# Side-chain swaps in a minibinder against a plant oxidoreductase

The target is an NADP-dependent oxidoreductase domain-containing protein from fabids.

Target sequence: MAQSVEIPRVKLGTQGLEVSKLGYGCMGLTGAYNDPLPEEEGISIIKHAFSKGITFFDTSDIYGPDHANEIVVGKALKQLPREKIQIATKFGITKIDSSGMFVKGTPEYARSCCEASLKRLGVEYIDLYYQHRVDLSVPIEETIGELKKLVEEGKVRYIGLSEASPDTIRRAHAVHPITAVQMEWSLWTRDIEDEIIPLCKELGIGIVPYSPLGRGFFGGKGVLETVSTVSSLIYTSTLPS

Starting minibinder: QLSDEELESMLDPEKNTAGFLFFLIDMQHDFALKGVNTKEQFKKALKERRDKLKSQYPSKADKVDKVYNLWMKEIEKQ

Computed backbone of the complex, before any changes:
């Protein structure tokens, strides 16, 4: 039978979240740049990743049509030991189309999205809950204040921010500890190194890089998140220990 | 173990998306066990895997070269 091969476990930030050194980004399972996979193939890929020691899985409520990505992920999670998995998902992008990206960060919206994600994933709690994109029309303190309540209720264990500015990260962290930030790998540049990395080291925040390199792997129709989320290795070797 | 045809199929995500994703997971697992942590280490590991696959599957060496060199070119853009 298949041999178990251990991937190192690492702490993501300093708040107690422990993950596999590799994570798997689930976005491409429901057709980001390619035709969507049949649901059973998506489930099989998640189970294969788990069999290879990956316990950290990343999705979002906006991935796939009609929240399909969280639904596929949820079906896979039912077949896996929940206590060994760290599931990350996101809220805050309401729509993406040819005209742009639309965001919403009101406390009421954050709560309703969290409740919906718990239901679609079929879980009692989310390990890491990101605001996918910050809504600048809402003070971040209000959004994080509501996420703090969700943590106190046991629906969310850890909070993250995706693509947030240094000032937003610091303000959010003062309300409730931010465990991780997610940043695009192609923006893993001198600007990120000069501001974000020192701030995350100061505050004990983990960085989860992601990259659109999957596009190149699929000849321009790529699975955008696959390599970037799995390559979270770059984060764990170069950031707070 | 892969046949020559299975390897070729798994290197073409538009023809076999699931196979390509299994292949990527296995590659990233191998890199994690080798302690790949930087962009430069990633590029080196890709070259080593390319050369190993070409040795293992000589009838597909041209396909392996084309795909892996494309991947390295994409990584260089970062």
């Amino acid at each position: 039978m298949a041999q178990s091969v251990e991937i190192p476990r690492v702490k993501l930030g300093t708040q107690g979240l422990e993950v596999s050194k590799l994570g798997y980004g689930c976005m491409g399972l429901t057709g980001a740049y390619n035709d969507p996979l049949p649901e059973e193939e998506g489930i099989s890929i998640i189970k294969h990743a788990f069999s290879k020691g990956i316990t950290f899985f990343d999705t979002s409520d906006i991935y796939g049509p009609d929240h399909a990505n969280e639904i596929v992920v949820g079906k896979a999670l039912k077949q896996l030991p929940r206590e060994k998995i760290q599931i990350a998902t996101k809220f805050g992008i309401t729509k993406i189309d040819s005209s742009g990206m639309f965001v919403k960060g009101t406390p009421e919206y954050a709560r309703s999205c969290c409740e919906a994600s718990l239901k679609r994933l079929g879980v009692e709690y989310i390990d890491l809950y990101y605001q996918h994109r910050v809504d600048l029309s809402v003070p971040i303190e209000e959004t994080i204040g509501e996420l703090k309540k969700l943590v106190e209720e046991g629906k969310v264990r850890y909070i993250g921010l995706s693509e947030a500015s240094p000032d937003t990260i610091r303000r959010a962290h003062a309300v409730h500890p931010i465990t991780a930030v997610q940043m695009e790998w192609s923006l893993w540049t001198r600007d990120i190194e000069d501001e974000i990395i020192p701030l995350c080291k100061e505050l004990g925040i983990g960085i989860v890089p992601y990259s659109p390199l999957g596009r190149g792997f699929f000849g321009g129709k790529g699975v955008l998140e696959t390599v970037s989320t799995v390559s979270s290795l770059i984060y764990t070797s170069t950031l707070p220990s | 173990q892969l046949s020559d045809e299975e390897l070729e199929s798994m290197l073409d995500p538009e023809k076999n998306t699931a196979g390509f994703l299994f292949f990527l997971i296995d590659m990233q697992h191998d890199f994690a066990l080798k302690g790949v942590n930087t962009k430069e280490q990633f590029k080196k590991a890709l070259k080593e895997r390319r050369d190993k696959l070409k040795s293992q599957y000589p009838s597909k060496a041209d396909k392996v070269d084309k795909v892996y060199n494309l991947w390295m070119k994409e990584i260089e853009k970062q």

Every structure and binding effect here is predicted by computation, not measured by experiment.

## Step 1: A18F/F20G/L21M

On the binder's second helix, Ala18 rests against target Glu41, Phe20 against target Phe217 and Phe218, and Leu21 against target Ile45 and Thr226. What happens when they become phenylalanine, glycine and methionine?

Prediction: The variant is far inferior by the score, so the starting design remains the current lead. No reliable binding position emerges. Glycine removes an aromatic contact and may loosen the helix, while phenylalanine may crowd the space alanine occupied.

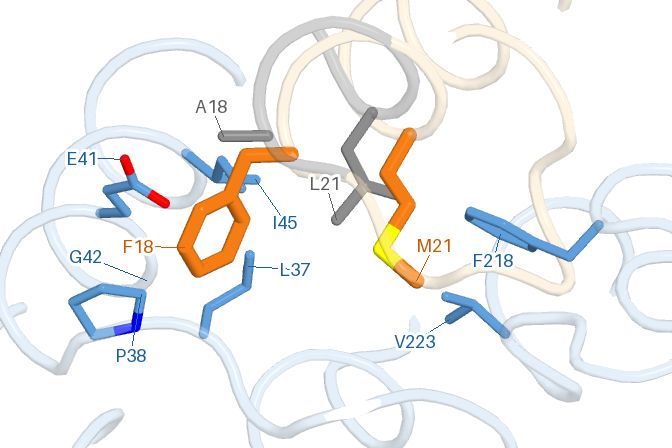
A18F/L21M overlaid on the lead's pose near target Glu41 and Ile45, with old side chains gray, new ones orange and target residues blue. Throughout, dashed lines are the polar contacts of just the one model drawn; a bond that most other predictions lack is treated as absent in the text.

## Step 2: T17P/L33R/N37I

Binder Thr17 touches target Leu37, Leu33 touches target Glu6, and the loop residue Asn37 hydrogen-bonds to target Lys21. How do proline, arginine and isoleucine fare in their places?

Prediction: The predicted effect is strongly negative, and the lead stands. The new contacts are uncertain. Isoleucine's side chain cannot hydrogen-bond to lysine, which is one possible cost.

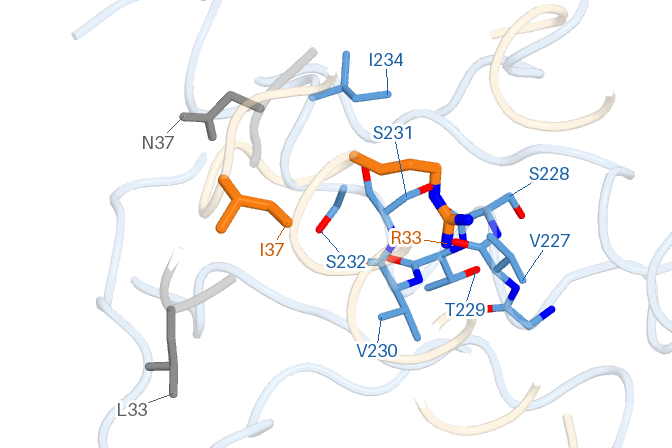
L33R/N37I overlaid on the lead's pose, with target Val227, Val230 and Ile234.

## Step 3: L21Y/L24W/W71V

Binder Leu21 meets target Ile45 and Thr226, while Leu24 grazes target Phe217, Thr226 and Val227. What if both become aromatic, and Trp71, which leans on target Phe217 from the fourth helix, shrinks to valine?

Prediction: These swaps are expected to hurt greatly, and none is kept. The binder cannot be placed with confidence. Two large rings on successive helical turns may be more than this surface accommodates.

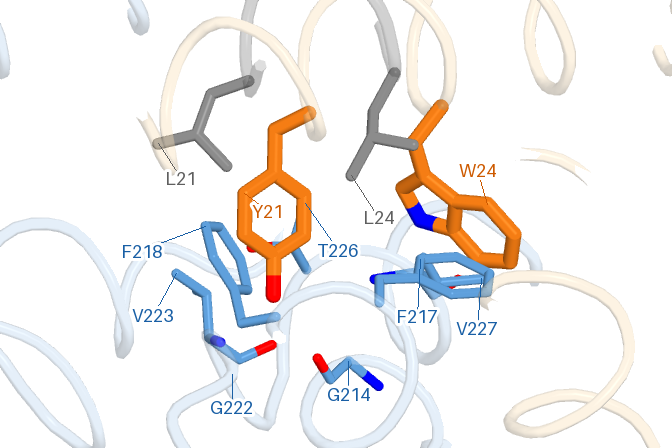
L21Y/L24W overlaid on the lead's pose, with target Phe217, Phe218 and Thr226.

## Step 4: F20Y/D26N/A32W

Binder Asp26 hydrogen-bonds to target His48 and forms a salt bridge with target Lys52, while Ala32 sits against target Leu22. What follows if they become asparagine and tryptophan, and binder Phe20 gains a hydroxyl beside the target's two phenylalanines?

Prediction: Predicted binding is sharply reduced, and the lead stays. The docking is uncertain, but neutral asparagine cannot form the salt bridge, and tryptophan may not fit where a methyl group did.

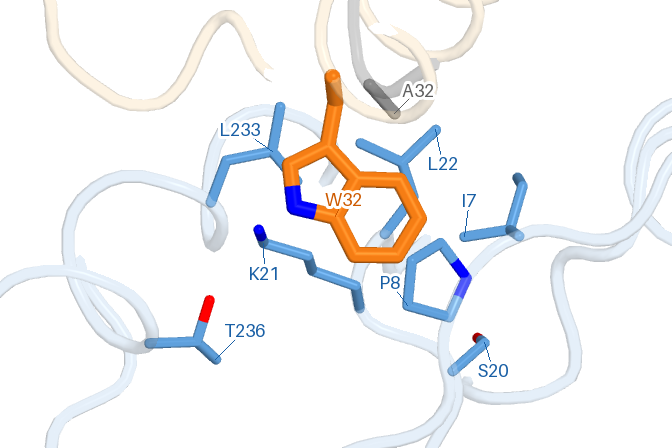
A32W overlaid on the lead's pose, with target Ile7, Pro8 and Leu22.

## Step 5: F22L/I25A/H29L

Along the second helix, Phe22 contacts target Ser44, Ile45 and His48; Ile25 contacts target Tyr24, His48, Ala49 and Lys52; and His29 contacts target Val5, Ile7 and Lys52. What do leucine, alanine and leucine do here?

Prediction: The variant is inferior by the score and is set aside. It has no dependable pose. Trimming Phe22 and Ile25 plausibly leaves gaps against the target helix that carries His48.

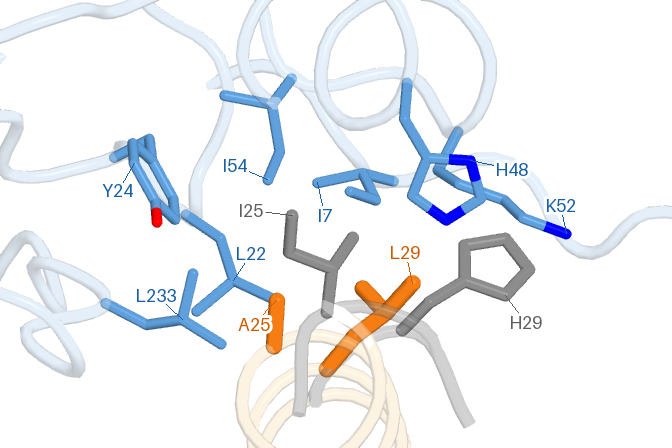
I25A/H29L with target Ile7, Tyr24, His48 and Lys52.

## Step 6: F20L/D26G/A32G

Suppose binder Phe20, beside target Phe217 and Phe218, becomes leucine. What if glycine also replaces both Asp26, the partner of target His48 and Lys52, and Ala32, next to target Leu22?

Prediction: The predicted effect is heavily negative, leaving the lead in place. No clear binding arrangement appears. Two glycines may destabilize the helix, besides removing the side chains that made those contacts.

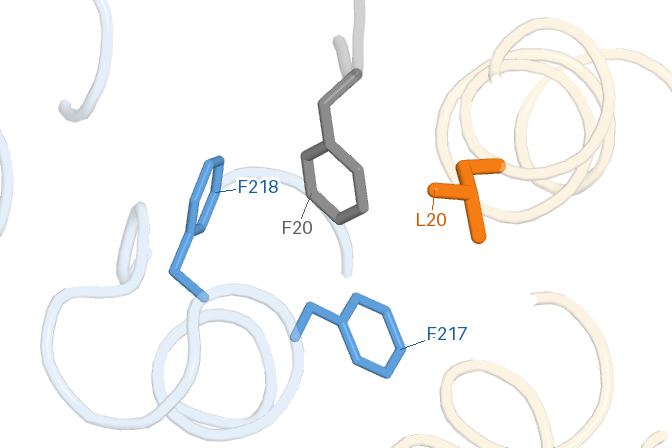
F20L overlaid on the lead's pose, with target Phe217 and Phe218.

## Step 7: T17P/L21Q/H29S

Binder Thr17 lies against target Leu37, Leu21 against target Ile45 and Thr226, and His29 against target Val5, Ile7 and Lys52. How does the design respond to proline, glutamine and serine?

Prediction: Predicted binding is greatly reduced, and the swaps are dropped. The interface is left undefined. Glutamine would put a polar amide against hydrophobic target Ile45, a plausible penalty that this step does not isolate.

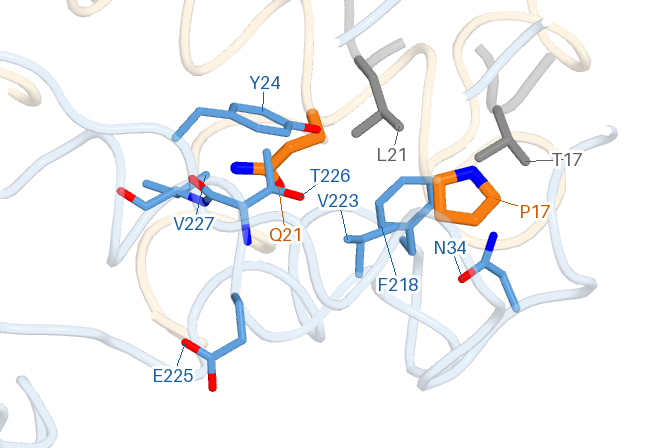
T17P/L21Q overlaid on the lead's pose, with target Tyr24, Phe218 and Thr226.

## Step 8: A18H/F20L/L33R

Binder Ala18 neighbors target Glu41, Phe20 the target's phenylalanine pair, and Leu33 target Glu6. What comes of histidine, leucine and arginine at these positions?

Prediction: The set is expected to hurt badly, so the lead holds. No trustworthy complex results. Histidine may be too bulky at position 18, or leucine may cover the target's rings less well than phenylalanine.

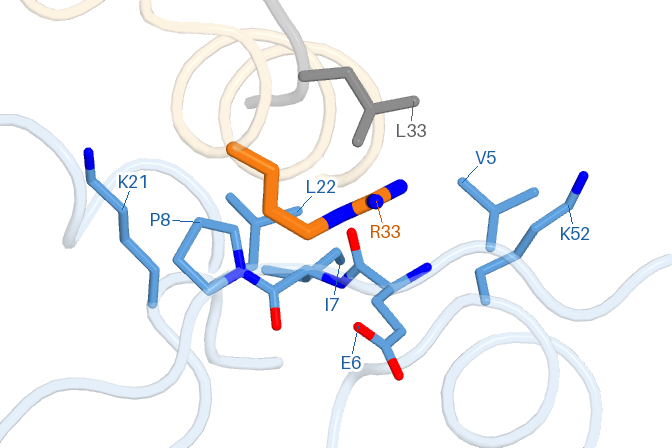
L33R overlaid on the lead's pose, with target Val5, Glu6 and Ile7.

## Step 9: F20Y/H29Y/W71L

Binder Phe20 and Trp71 both touch target Phe217, and His29 sits among target Val5, Ile7 and Lys52. What if positions 20 and 29 become tyrosine and position 71 leucine?

Prediction: By the score, this variant is far inferior and is not kept. Its placement is unreliable. Tyrosine is longer than either residue it replaces, so crowding or an unpaired buried hydroxyl could be responsible.

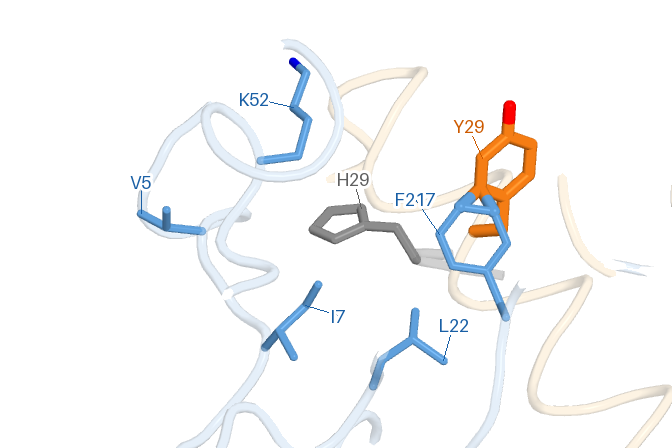
H29Y with target Val5, Ile7, Leu22 and Lys52.

## Step 10: P13M/T17G/H29E

Binder Pro13 touches target Phe218 from a loop, Thr17 touches target Leu37, and His29 lies by target Val5, Ile7 and Lys52. How do methionine, glycine and glutamate compare?

Prediction: The predicted effect is strongly negative, and the lead is retained. Glutamate might pair with target Lys52, but there is no dependable pose to show it. Losing proline and adding glycine may make the entry to the second helix too flexible.

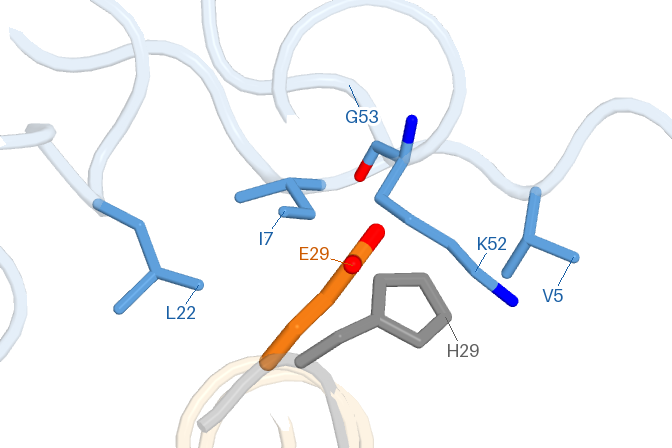
H29E overlaid on the lead's pose, with target Val5, Ile7 and Lys52.

## Step 11: F20L/K39Y/L70H

Binder Phe20 contacts target Phe217 and Phe218. Lys39, on the third helix, has no lasting target contact, and Leu70, on the fourth, only brushes target Gly216. What happens with leucine, tyrosine and histidine?

Prediction: Predicted binding is much reduced, and nothing carries forward. The binder's position is again uncertain. Losing the Phe20 ring is a candidate cause, though the other swaps could disturb the binder's own fold.

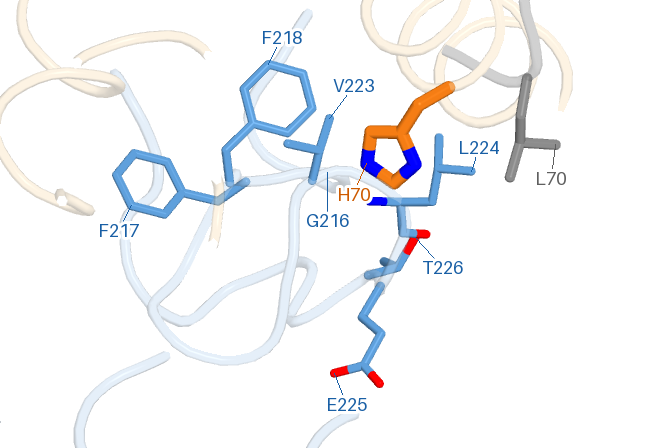
L70H with target Gly216, Phe217 and Phe218.

## Step 12: T17P/Q28S/W71I

Binder Thr17 rests on target Leu37, Gln28 skims target Leu22, Val227 and Val230, and Trp71 leans on target Phe217. What do proline, serine and isoleucine bring?

Prediction: The variant is far superior by the score and becomes the current lead, with all three swaps carried forward.

The binder shifts on the target. Pro17 keeps the contact with target Leu37, Ser28 grazes only target Leu22, and Ile71 has no steady partner. Elsewhere, binder Leu33 gains target Ile7, while binder Phe20 loses target Phe218.

These contacts alone do not explain so large a gain. Smaller side chains at 28 and 71 may let the binder settle differently, and proline can suit the first turn of a helix. T17P also appears in steps 2 and 7, so it does not guarantee a gain.

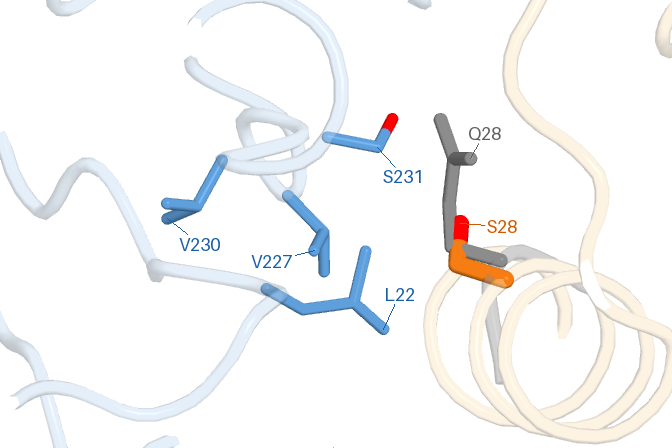
Q28S with target Leu22, Val227 and Val230.

## Step 13: D26N/M27N/S28L

In the new lead, Asp26 still pairs with target His48 and Lys52, Met27 makes no consistent target contact, and Ser28 brushes target Leu22. What if the first two become asparagine and the third leucine?

Prediction: The swaps are expected to hurt greatly, and the step 12 design remains the lead. No reliable pose is found. Removing the charge at 26 may matter, as may restoring bulk at 28.

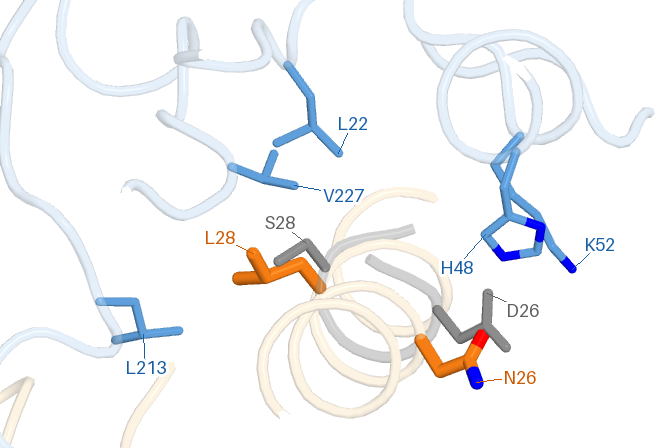
D26N/S28L overlaid on the lead's pose, with target Leu22, His48 and Lys52.

## Step 14: P13V/D26N/A32Y

Binder Pro13 now lacks a steady target contact, Asp26 holds target His48 and Lys52, and Ala32 nestles against target Ile7 and Leu22. How do valine, asparagine and tyrosine fare?

Prediction: Predicted binding is steeply reduced, so the lead stays. The new contacts cannot be assigned. As in step 4, a large ring at 32 accompanies a neutral residue at 26, so crowding and lost charge are both possible causes.

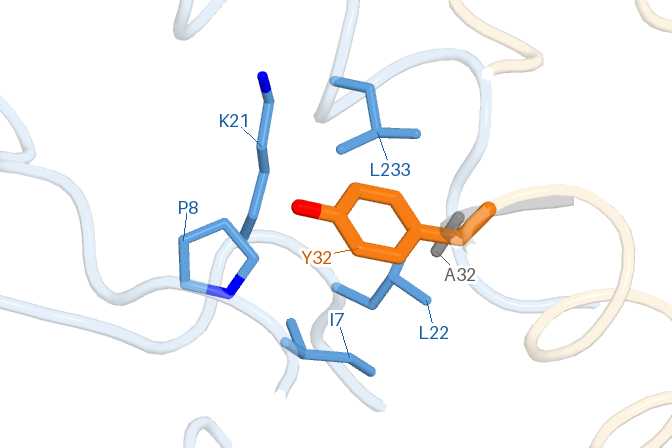
A32Y with target Ile7, Pro8, Lys21 and Leu22.

## Step 15: H29T/L33R/N37D

Binder His29 touches target Val5, Ile7 and Lys52 and hydrogen-bonds to that lysine's backbone. Leu33 touches target Ile7, and Asn37 hydrogen-bonds to target Lys21. What follows from threonine, arginine and aspartate?

Prediction: Predicted binding is improved, and this variant becomes the current lead.

The pose shifts again. Thr29 fits against target Ile7, Lys52 and Ile54. Arg33 lies along target Val5, Glu6 and Ile7 and hydrogen-bonds to the backbone of that valine, while Asp37 forms a salt bridge with target Lys21.

These gains appear to outweigh two costs: Arg33 brings positive charge close to target Lys52, and binder Asp26 loses its salbridge to that lysine. No single swap can take the credit. L33R also features in steps 2 and 8, so its value may depend on its neighbors and the pose.

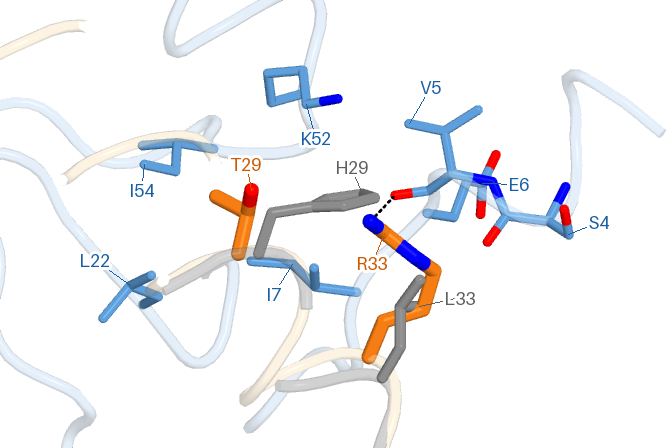
H29T/L33R with target Val5, Glu6, Ile7, Lys52 and Ile54.

## The resulting design

The best design overall carries T17P/Q28S/H29T/L33R/N37D/W71I. It is far superior to the start by the score, and its interface is predicted with confidence.

Final sequence: QLSDEELESMLDPEKNPAGFLFFLIDMSTDFARKGVDTKEQFKKALKERRDKLKSQYPSKADKVDKVYNLIMKEIEKQ

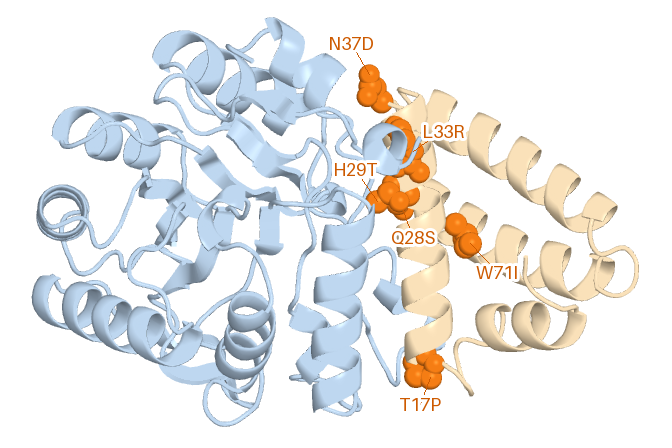
The final complex, with the target pale blue, the binder pale orange and side chains that differ from the start as orange spheres.

## What does this target want from a binder?

The predictions favor an interface carried by the binder's second helix. Its hydrophobic center is Leu21, Phe22 and Ile25, covering target Tyr24 and the helix from Ser44 to Lys52. Beside them, binder Asp26 supplies a hydrogen bond to target His48, and Leu24 meets target Thr226.

Compact side chains are favored around that center: Pro17 on target Leu37, Ala18 on target Glu41, and Ser28, Thr29 and Ala32 near target Ile7 or Leu22. At the edge, Arg33 reaches the target backbone, Asp37 complements target Lys21, and Gln78 touches target Trp185. A large ring at binder position 71 appears dispensable.

The predictions disfavor combinations that put glycine in the second helix, enlarge Ala18 or Ala32, shrink Phe22 and Ile25, replace Leu21 or neutralize Asp26. Every variant replacing binder Phe20 is also inferior, although that residue is not among the final contacts. Because the swaps always come in groups, each positional preference remains an inference.